# Nanobody design against an archaeal putative phage metallopeptidase domain-containing protein

Target sequence: MVKYVEAEDVCCLINVIVHFLHDNFKHIDLNRIKCFRSIGSKSYAYARIHGLPRIWIKALGIKPMYIVEVLSERYDPLNIEDKIQVLIHELLHIPYRFSGGLRPHGKYVNKKTIHKLYGLFVERGGLEFLLRDKHCI

Starting nanobody, numbered sequentially along the chain: QVQLQESGGGLVQPGGSLRLSCAASGSTGSIYSAGWYRQAPGKQREPVAISPTADFTLYAEPVKGRFTISRDNAQNKVYLQMNSLKPEDTAVYYCWLYLEDEPEYSWGQGTQVTVSS

All structures and binding outcomes here were computed, and none has been measured.

## CDR3 and the contacts around target H19

Step 1 made the binder substitutions E100→S and E104→S, at CDR3 glutamates with no steady target contact. Under this pair, the predicted interface became stronger, and it became the working design. Neither serine made steady contact, and binder Y32 lost its hydrogen bond to the backbone of target I28. The contacts did not explain the gain, though removing negative charge may have helped.

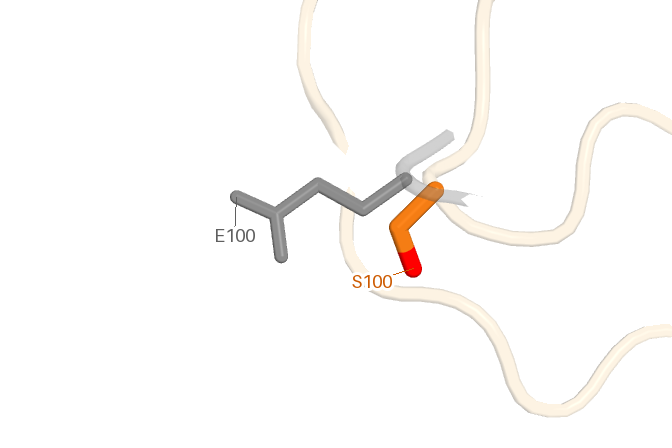
E100→S, with no target residue near enough to draw; close-ups show the old side chain in gray, the new in orange and target residues in blue. Each close-up shows one of several predicted models, with close polar atoms joined by dashes; the text goes by what most predictions agree on, which may be fewer bonds.

Step 2 combined S33→M and I50→V. In CDR1, S33 had hydrogen-bonded to target H19, while I50 in CDR2 lay against target H19, F20 and F129. Compared with the working design, the pair produced far looser predicted binding and was dropped. No reliable bound arrangement emerged. Losing a polar partner for the histidine or shrinking the hydrophobic contact could have been responsible.

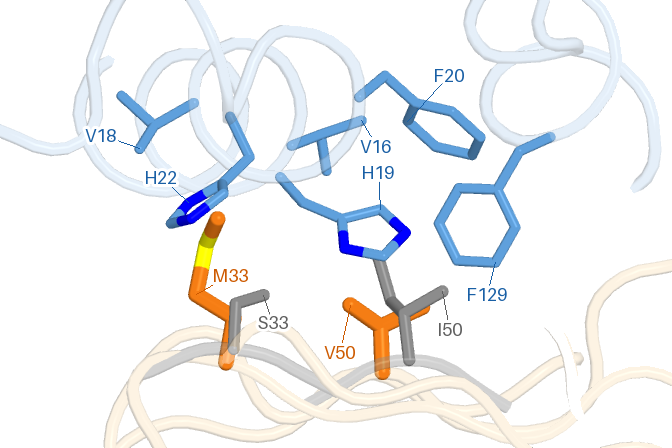
I50→V and S33→M beside target V16, H19, F20, H22 and F129.

Step 3 tried L99→Y, at a CDR3 position without steady target contact. Once it was introduced, the predicted interaction stayed about the same, and L99 was retained. The tyrosine found no lasting partner either. Binder Y32 gained hydrogen bonds to the target backbone at I28 and L30, while binder E102 left target K26, changes that may have offset each other.

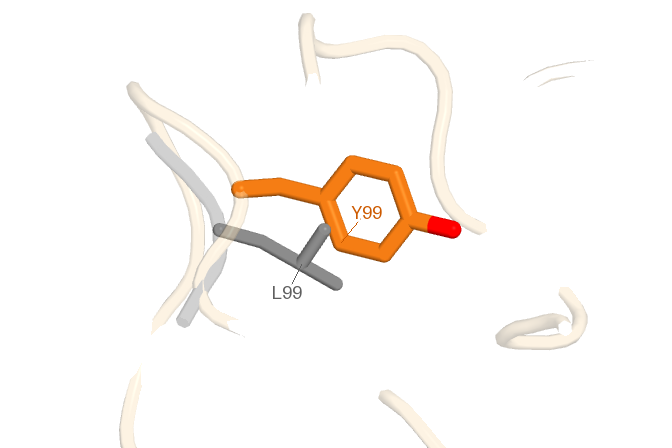
L99→Y, with no target residue close enough to show.

Step 4 paired S33→P with Y98→F. S33 had hydrogen-bonded to target H19, and Y98 had bonded to that residue's backbone while resting on H19 and H22. With these substitutions, the target was predicted to be held far more weakly, so neither was kept. Both new residues touched target H22 but made no bond to H19, and binder Y32 and E102 lost contact with target H22 and K26, respectively. Removing both hydroxyls probably left H19 poorly anchored.

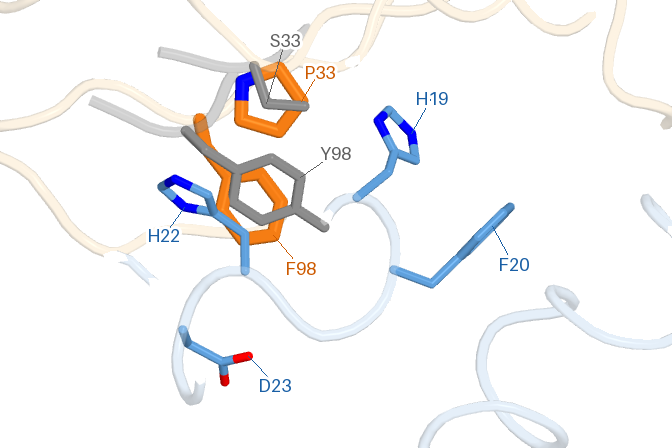
Y98→F and S33→P near target H19, F20, H22 and D23.

## CDR1 and CDR2 along the target's N15–H22 helix

Step 5 introduced P52→A and Y59→F in CDR2. P52 had sat against target N15 and H19, and Y59 had bonded through its backbone to target H135. Applied to this binder, the pair was predicted to be detrimental and was discarded. F59 preserved the backbone bond and binder I50 picked up target V16, but A52 reached only N15. The loss of the proline's rigidity and its H19 contact was the likelier cause.

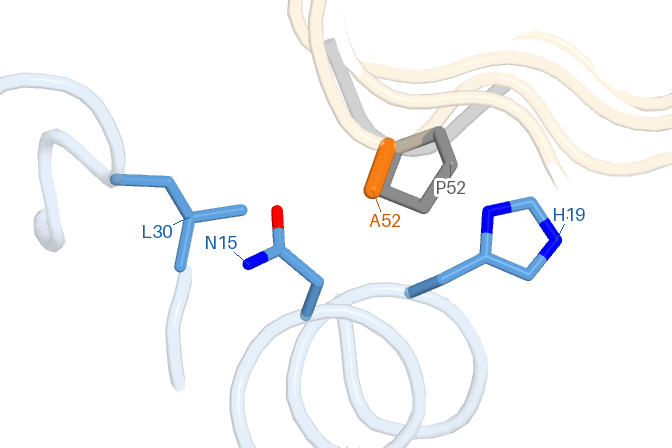
P52→A next to target N15, H19 and L30.

Step 6 tested S33→N alone, replacing the serine bonded to target H19. Set against the working design, the variant was a stronger predicted binder and took its place. N33 hydrogen-bonded to and nestled against both target H19 and H22. Binder Y37 gained target F20 and I50 gained V16, although binder Y98 lost H19 and E102 lost K26. The amide, longer than serine and able to both donate and accept hydrogen bonds, appeared to suit the histidines.

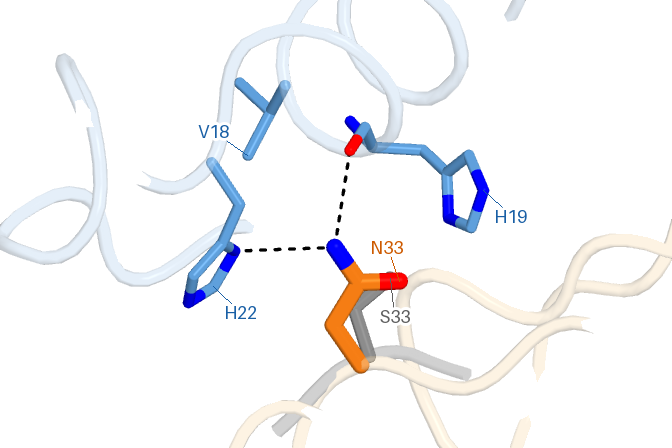
S33→N with target V18, H19 and H22.

Step 7 made P52→V and L58→V, where P52 had contacted target N15 and H19, and L58 target F129 and H135. Under these substitutions, the modelled interface became much weaker, and the working design stood. The variant could not be placed confidently on the target. Valine lacks both proline's backbone constraint and leucine's reach, and either could have mattered.

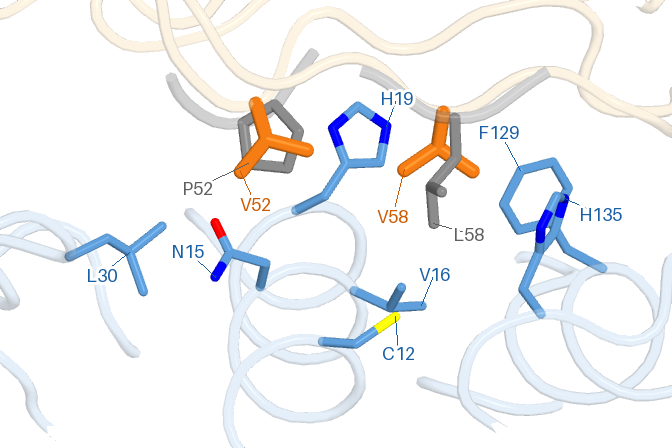
P52→V and L58→V, laid onto the earlier design's pose, near target N15, H19, F129 and H135.

Step 8 brought in A34→G and P52→G. A34 had only grazed target H19, while P52 lay against N15 and H19. Relative to the working design, the glycines produced far looser predicted binding and were rejected. No dependable pose was found. They may have made the loops too flexible, in keeping with the earlier setbacks involving P52.

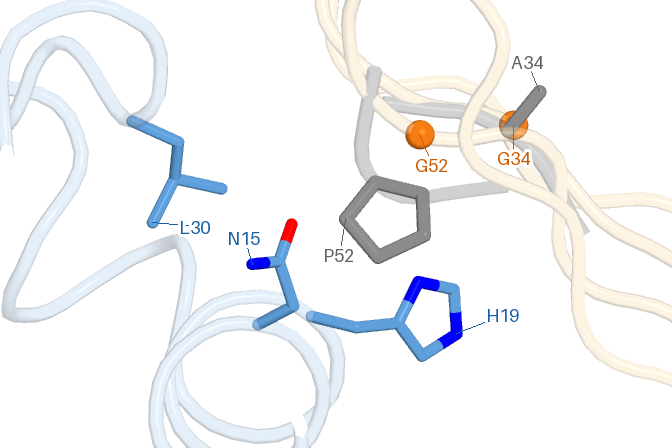
P52→G and A34→G, superimposed on the earlier design's pose, with target N15, H19 and L30.

Step 9 combined A34→V, at the residue skimming target H19, with P103→S, at a CDR3 position lacking steady contact. Once these were introduced, the predicted interaction strengthened, and both were carried forward. V34 still only brushed H19, and S103 lightly touched target K26, but binder W96 now settled against target H19 and H22. One or both substitutions may have acted indirectly by positioning that tryptophan.

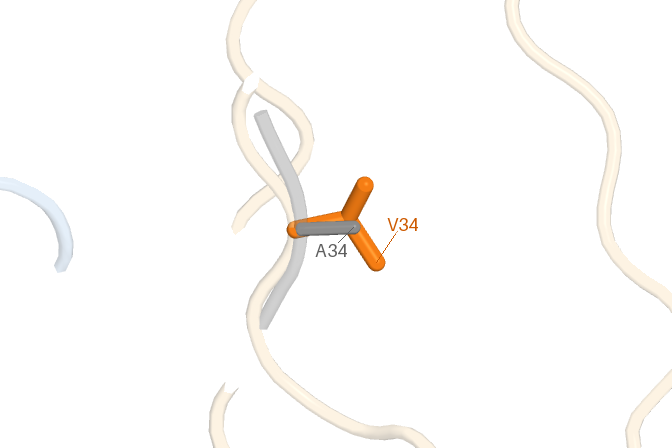
A34→V, with no target residue within drawing range.

## The edges near target K26–N31 and H135

Step 10 tried Y32→W and T53→S. Y32 had hydrogen-bonded to the backbone of target I28, and T53 had leaned on target L30. With this pair, the target was predicted to be held about equally tightly, and it was not adopted. W32 gave up the bond and just reached target K26, while S53 still met L30. Neither the tyrosine's bond nor the threonine's methyl seemed essential.

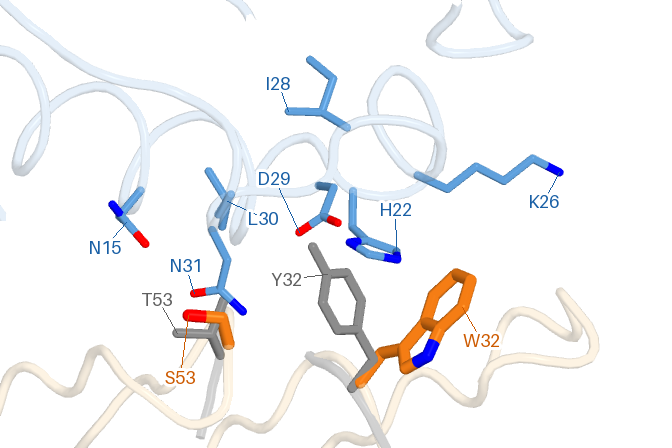
T53→S and Y32→W near target H22, K26, I28, L30 and N31.

Step 11 paired S51→R with L58→F. S51 had no steady target contact, whereas L58 rested on target F129 and H135. Applied to the working design, the pair was predicted to be severely detrimental and was dropped. The model gave no trustworthy complex. A rigid ring may have fitted poorly in the leucine's place, though the bulky, charged arginine could also have been at fault.

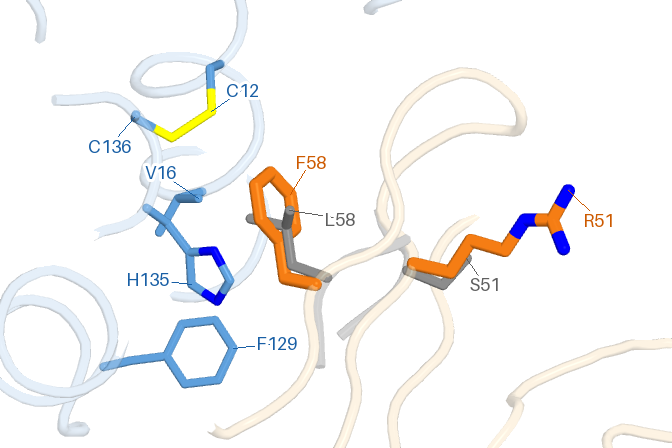
L58→F and S51→R with target C12, V16, F129, H135 and C136.

Step 12 made D55→G and Y59→F. D55 had lightly touched target N31, and the Y59 backbone had bonded to target H135. The variant was a roughly equivalent predicted binder, so the working design stayed. G55 had no steady contact and F59 kept the bond, while binder P52 gained target L30 and T53 hydrogen-bonded to N31. These neighbours may have made up for the small loss.

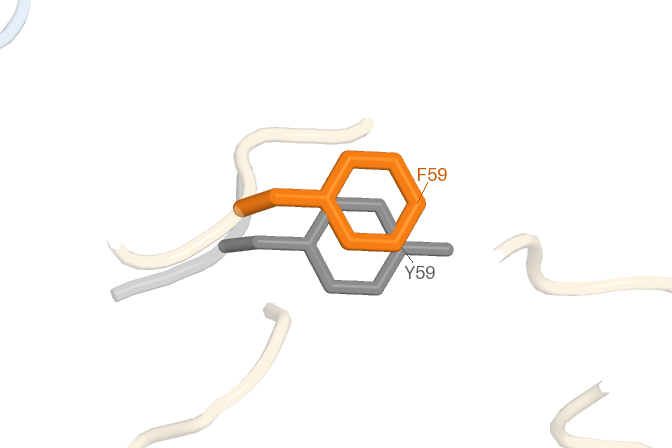
Y59→F, with no target residue near enough to appear.

Step 13 introduced L58→Y and Y105→E. L58 had contacted target F129 and H135, and Y105 in CDR3 had both stacked against and hydrogen-bonded to target H22. Under this pair, the predicted interface became far weaker, and it was set aside. No confident placement resulted. Every replacement of L58 had now fared badly, suggesting a close fit for leucine, but each came with another substitution, here one that traded an H22 partner for negative charge.

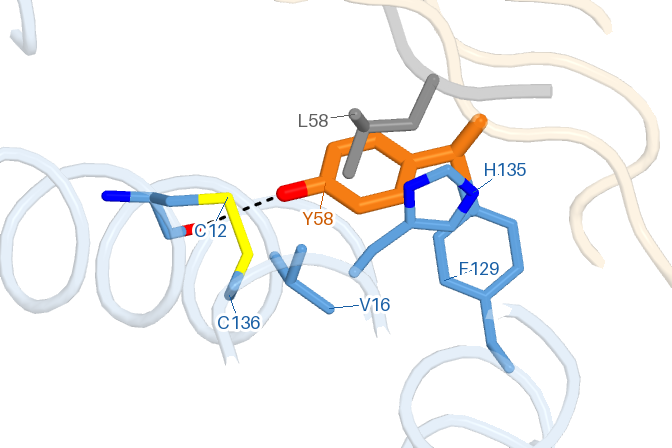
L58→Y facing target C12, V16, F129, H135 and C136.

Step 14 tested S51→Q and S103→N. S51 lacked steady contact, and S103 had grazed target K26. Compared with the working design, they produced about equivalent predicted binding and were not kept. Q51 made no lasting contact, and N103 lay more fully against K26 without evident benefit. Position 51 apparently had room for a longer neutral side chain.

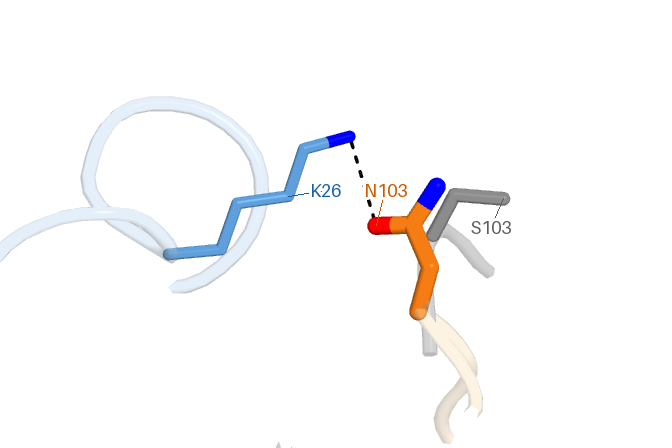
S103→N beside target K26.

## Aromatic residues across the CDRs

Step 15 combined F56→W and Y98→D. F56 had covered target C12 and N15, and Y98 had lain against target H22 and K26. Once these were introduced, the predicted interaction weakened sharply, and both were discarded. W56 added target C11, and D98 formed a salt bridge with K26 but left H22. Binder W96 gained a hydrogen bond to H22 and lost H19. An exposed salt bridge was probably a poor exchange for aromatic packing, although the larger W56 may have contributed.

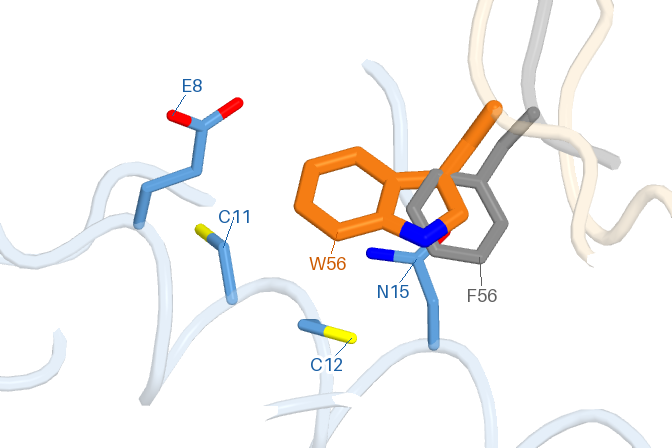
F56→W with target E8, C11, C12 and N15.

Step 16 made Y59→F alone, at the residue whose backbone bonded to target H135. With it, the target was predicted to be held about as tightly, and Y59 remained. F59 made the same bond, which needs no side-chain hydroxyl. This pointed to P52→A as the source of the loss in step 5.

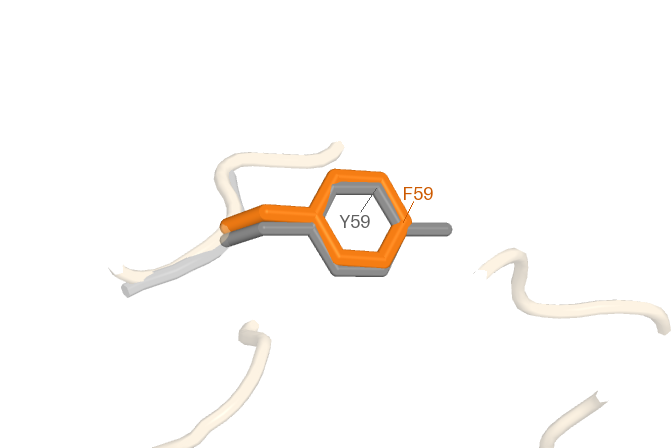
Y59→F by itself, with no target residue close enough to draw.

Step 17 paired Y32→W with Y105→G. Y32 had bonded to the backbone of target I28, and Y105 had bonded to and rested on target H22. Applied to this binder, the pair was predicted to be beneficial and became the working design. W32 lay against target K26, while the backbones of G105 and binder E102 hydrogen-bonded to target H22 and K26, respectively. Glycine may have let CDR3 settle closer. W32 had brought no gain alongside T53→S, which hinted at a role for G105, but neither was tested alone.

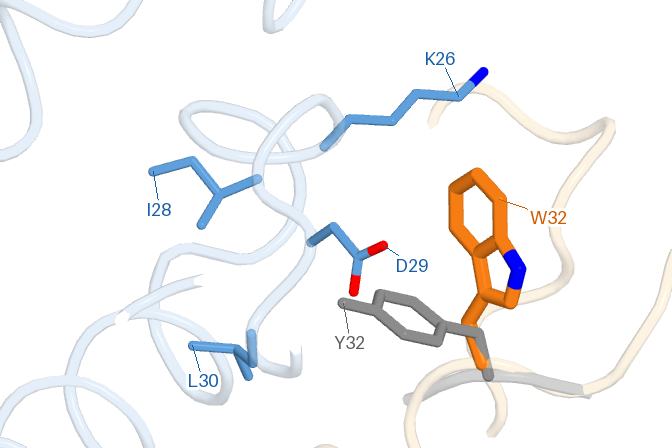
Y32→W near target K26, I28, D29 and L30.

## The resulting interface

The design from step 17 was the best overall, with a confidently modelled interface and far stronger predicted binding than the start. It carried Y32→W, S33→N, A34→V, E100→S, P103→S, E104→S and Y105→G.

Final sequence: QVQLQESGGGLVQPGGSLRLSCAASGSTGSIWNVGWYRQAPGKQREPVAISPTADFTLYAEPVKGRFTISRDNAQNKVYLQMNSLKPEDTAVYYCWLYLSDESSGSWGQGTQVTVSS

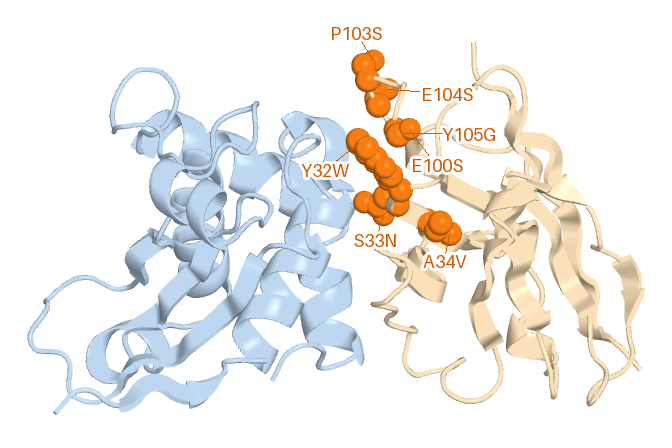
The final complex, with the target in pale blue, the binder in pale orange and side chains that differ from the start as orange spheres.

## What the target wants from a binder

The predictions favored surrounding target H19 and H22 with polar and aromatic groups. Binder N33, the only improvement isolated as a single substitution, hydrogen-bonded to H19 along with Y37. W96 covered both histidines, Y98 spanned H22 and K26, and W32 also met K26. CDR3 did well with small, uncharged residues at 100, 103, 104 and 105.

Across target C12, N15, V16, F20 and F129, the predictions favored keeping the binder's hydrophobic P47, I50, P52, F56 and L58. Binder E46 formed a salt bridge with target R132, and the backbones of Y59 and E61 bonded to target H135 and D133, though E46 and E61 were never varied. Positions 32, 53, 55, 59 and 99 tolerated the replacements tried.

The predictions argued against replacing P52, resizing L58, putting methionine or proline at 33, or losing the tyrosine at 98. These warnings came from paired substitutions, so individual blame remains uncertain.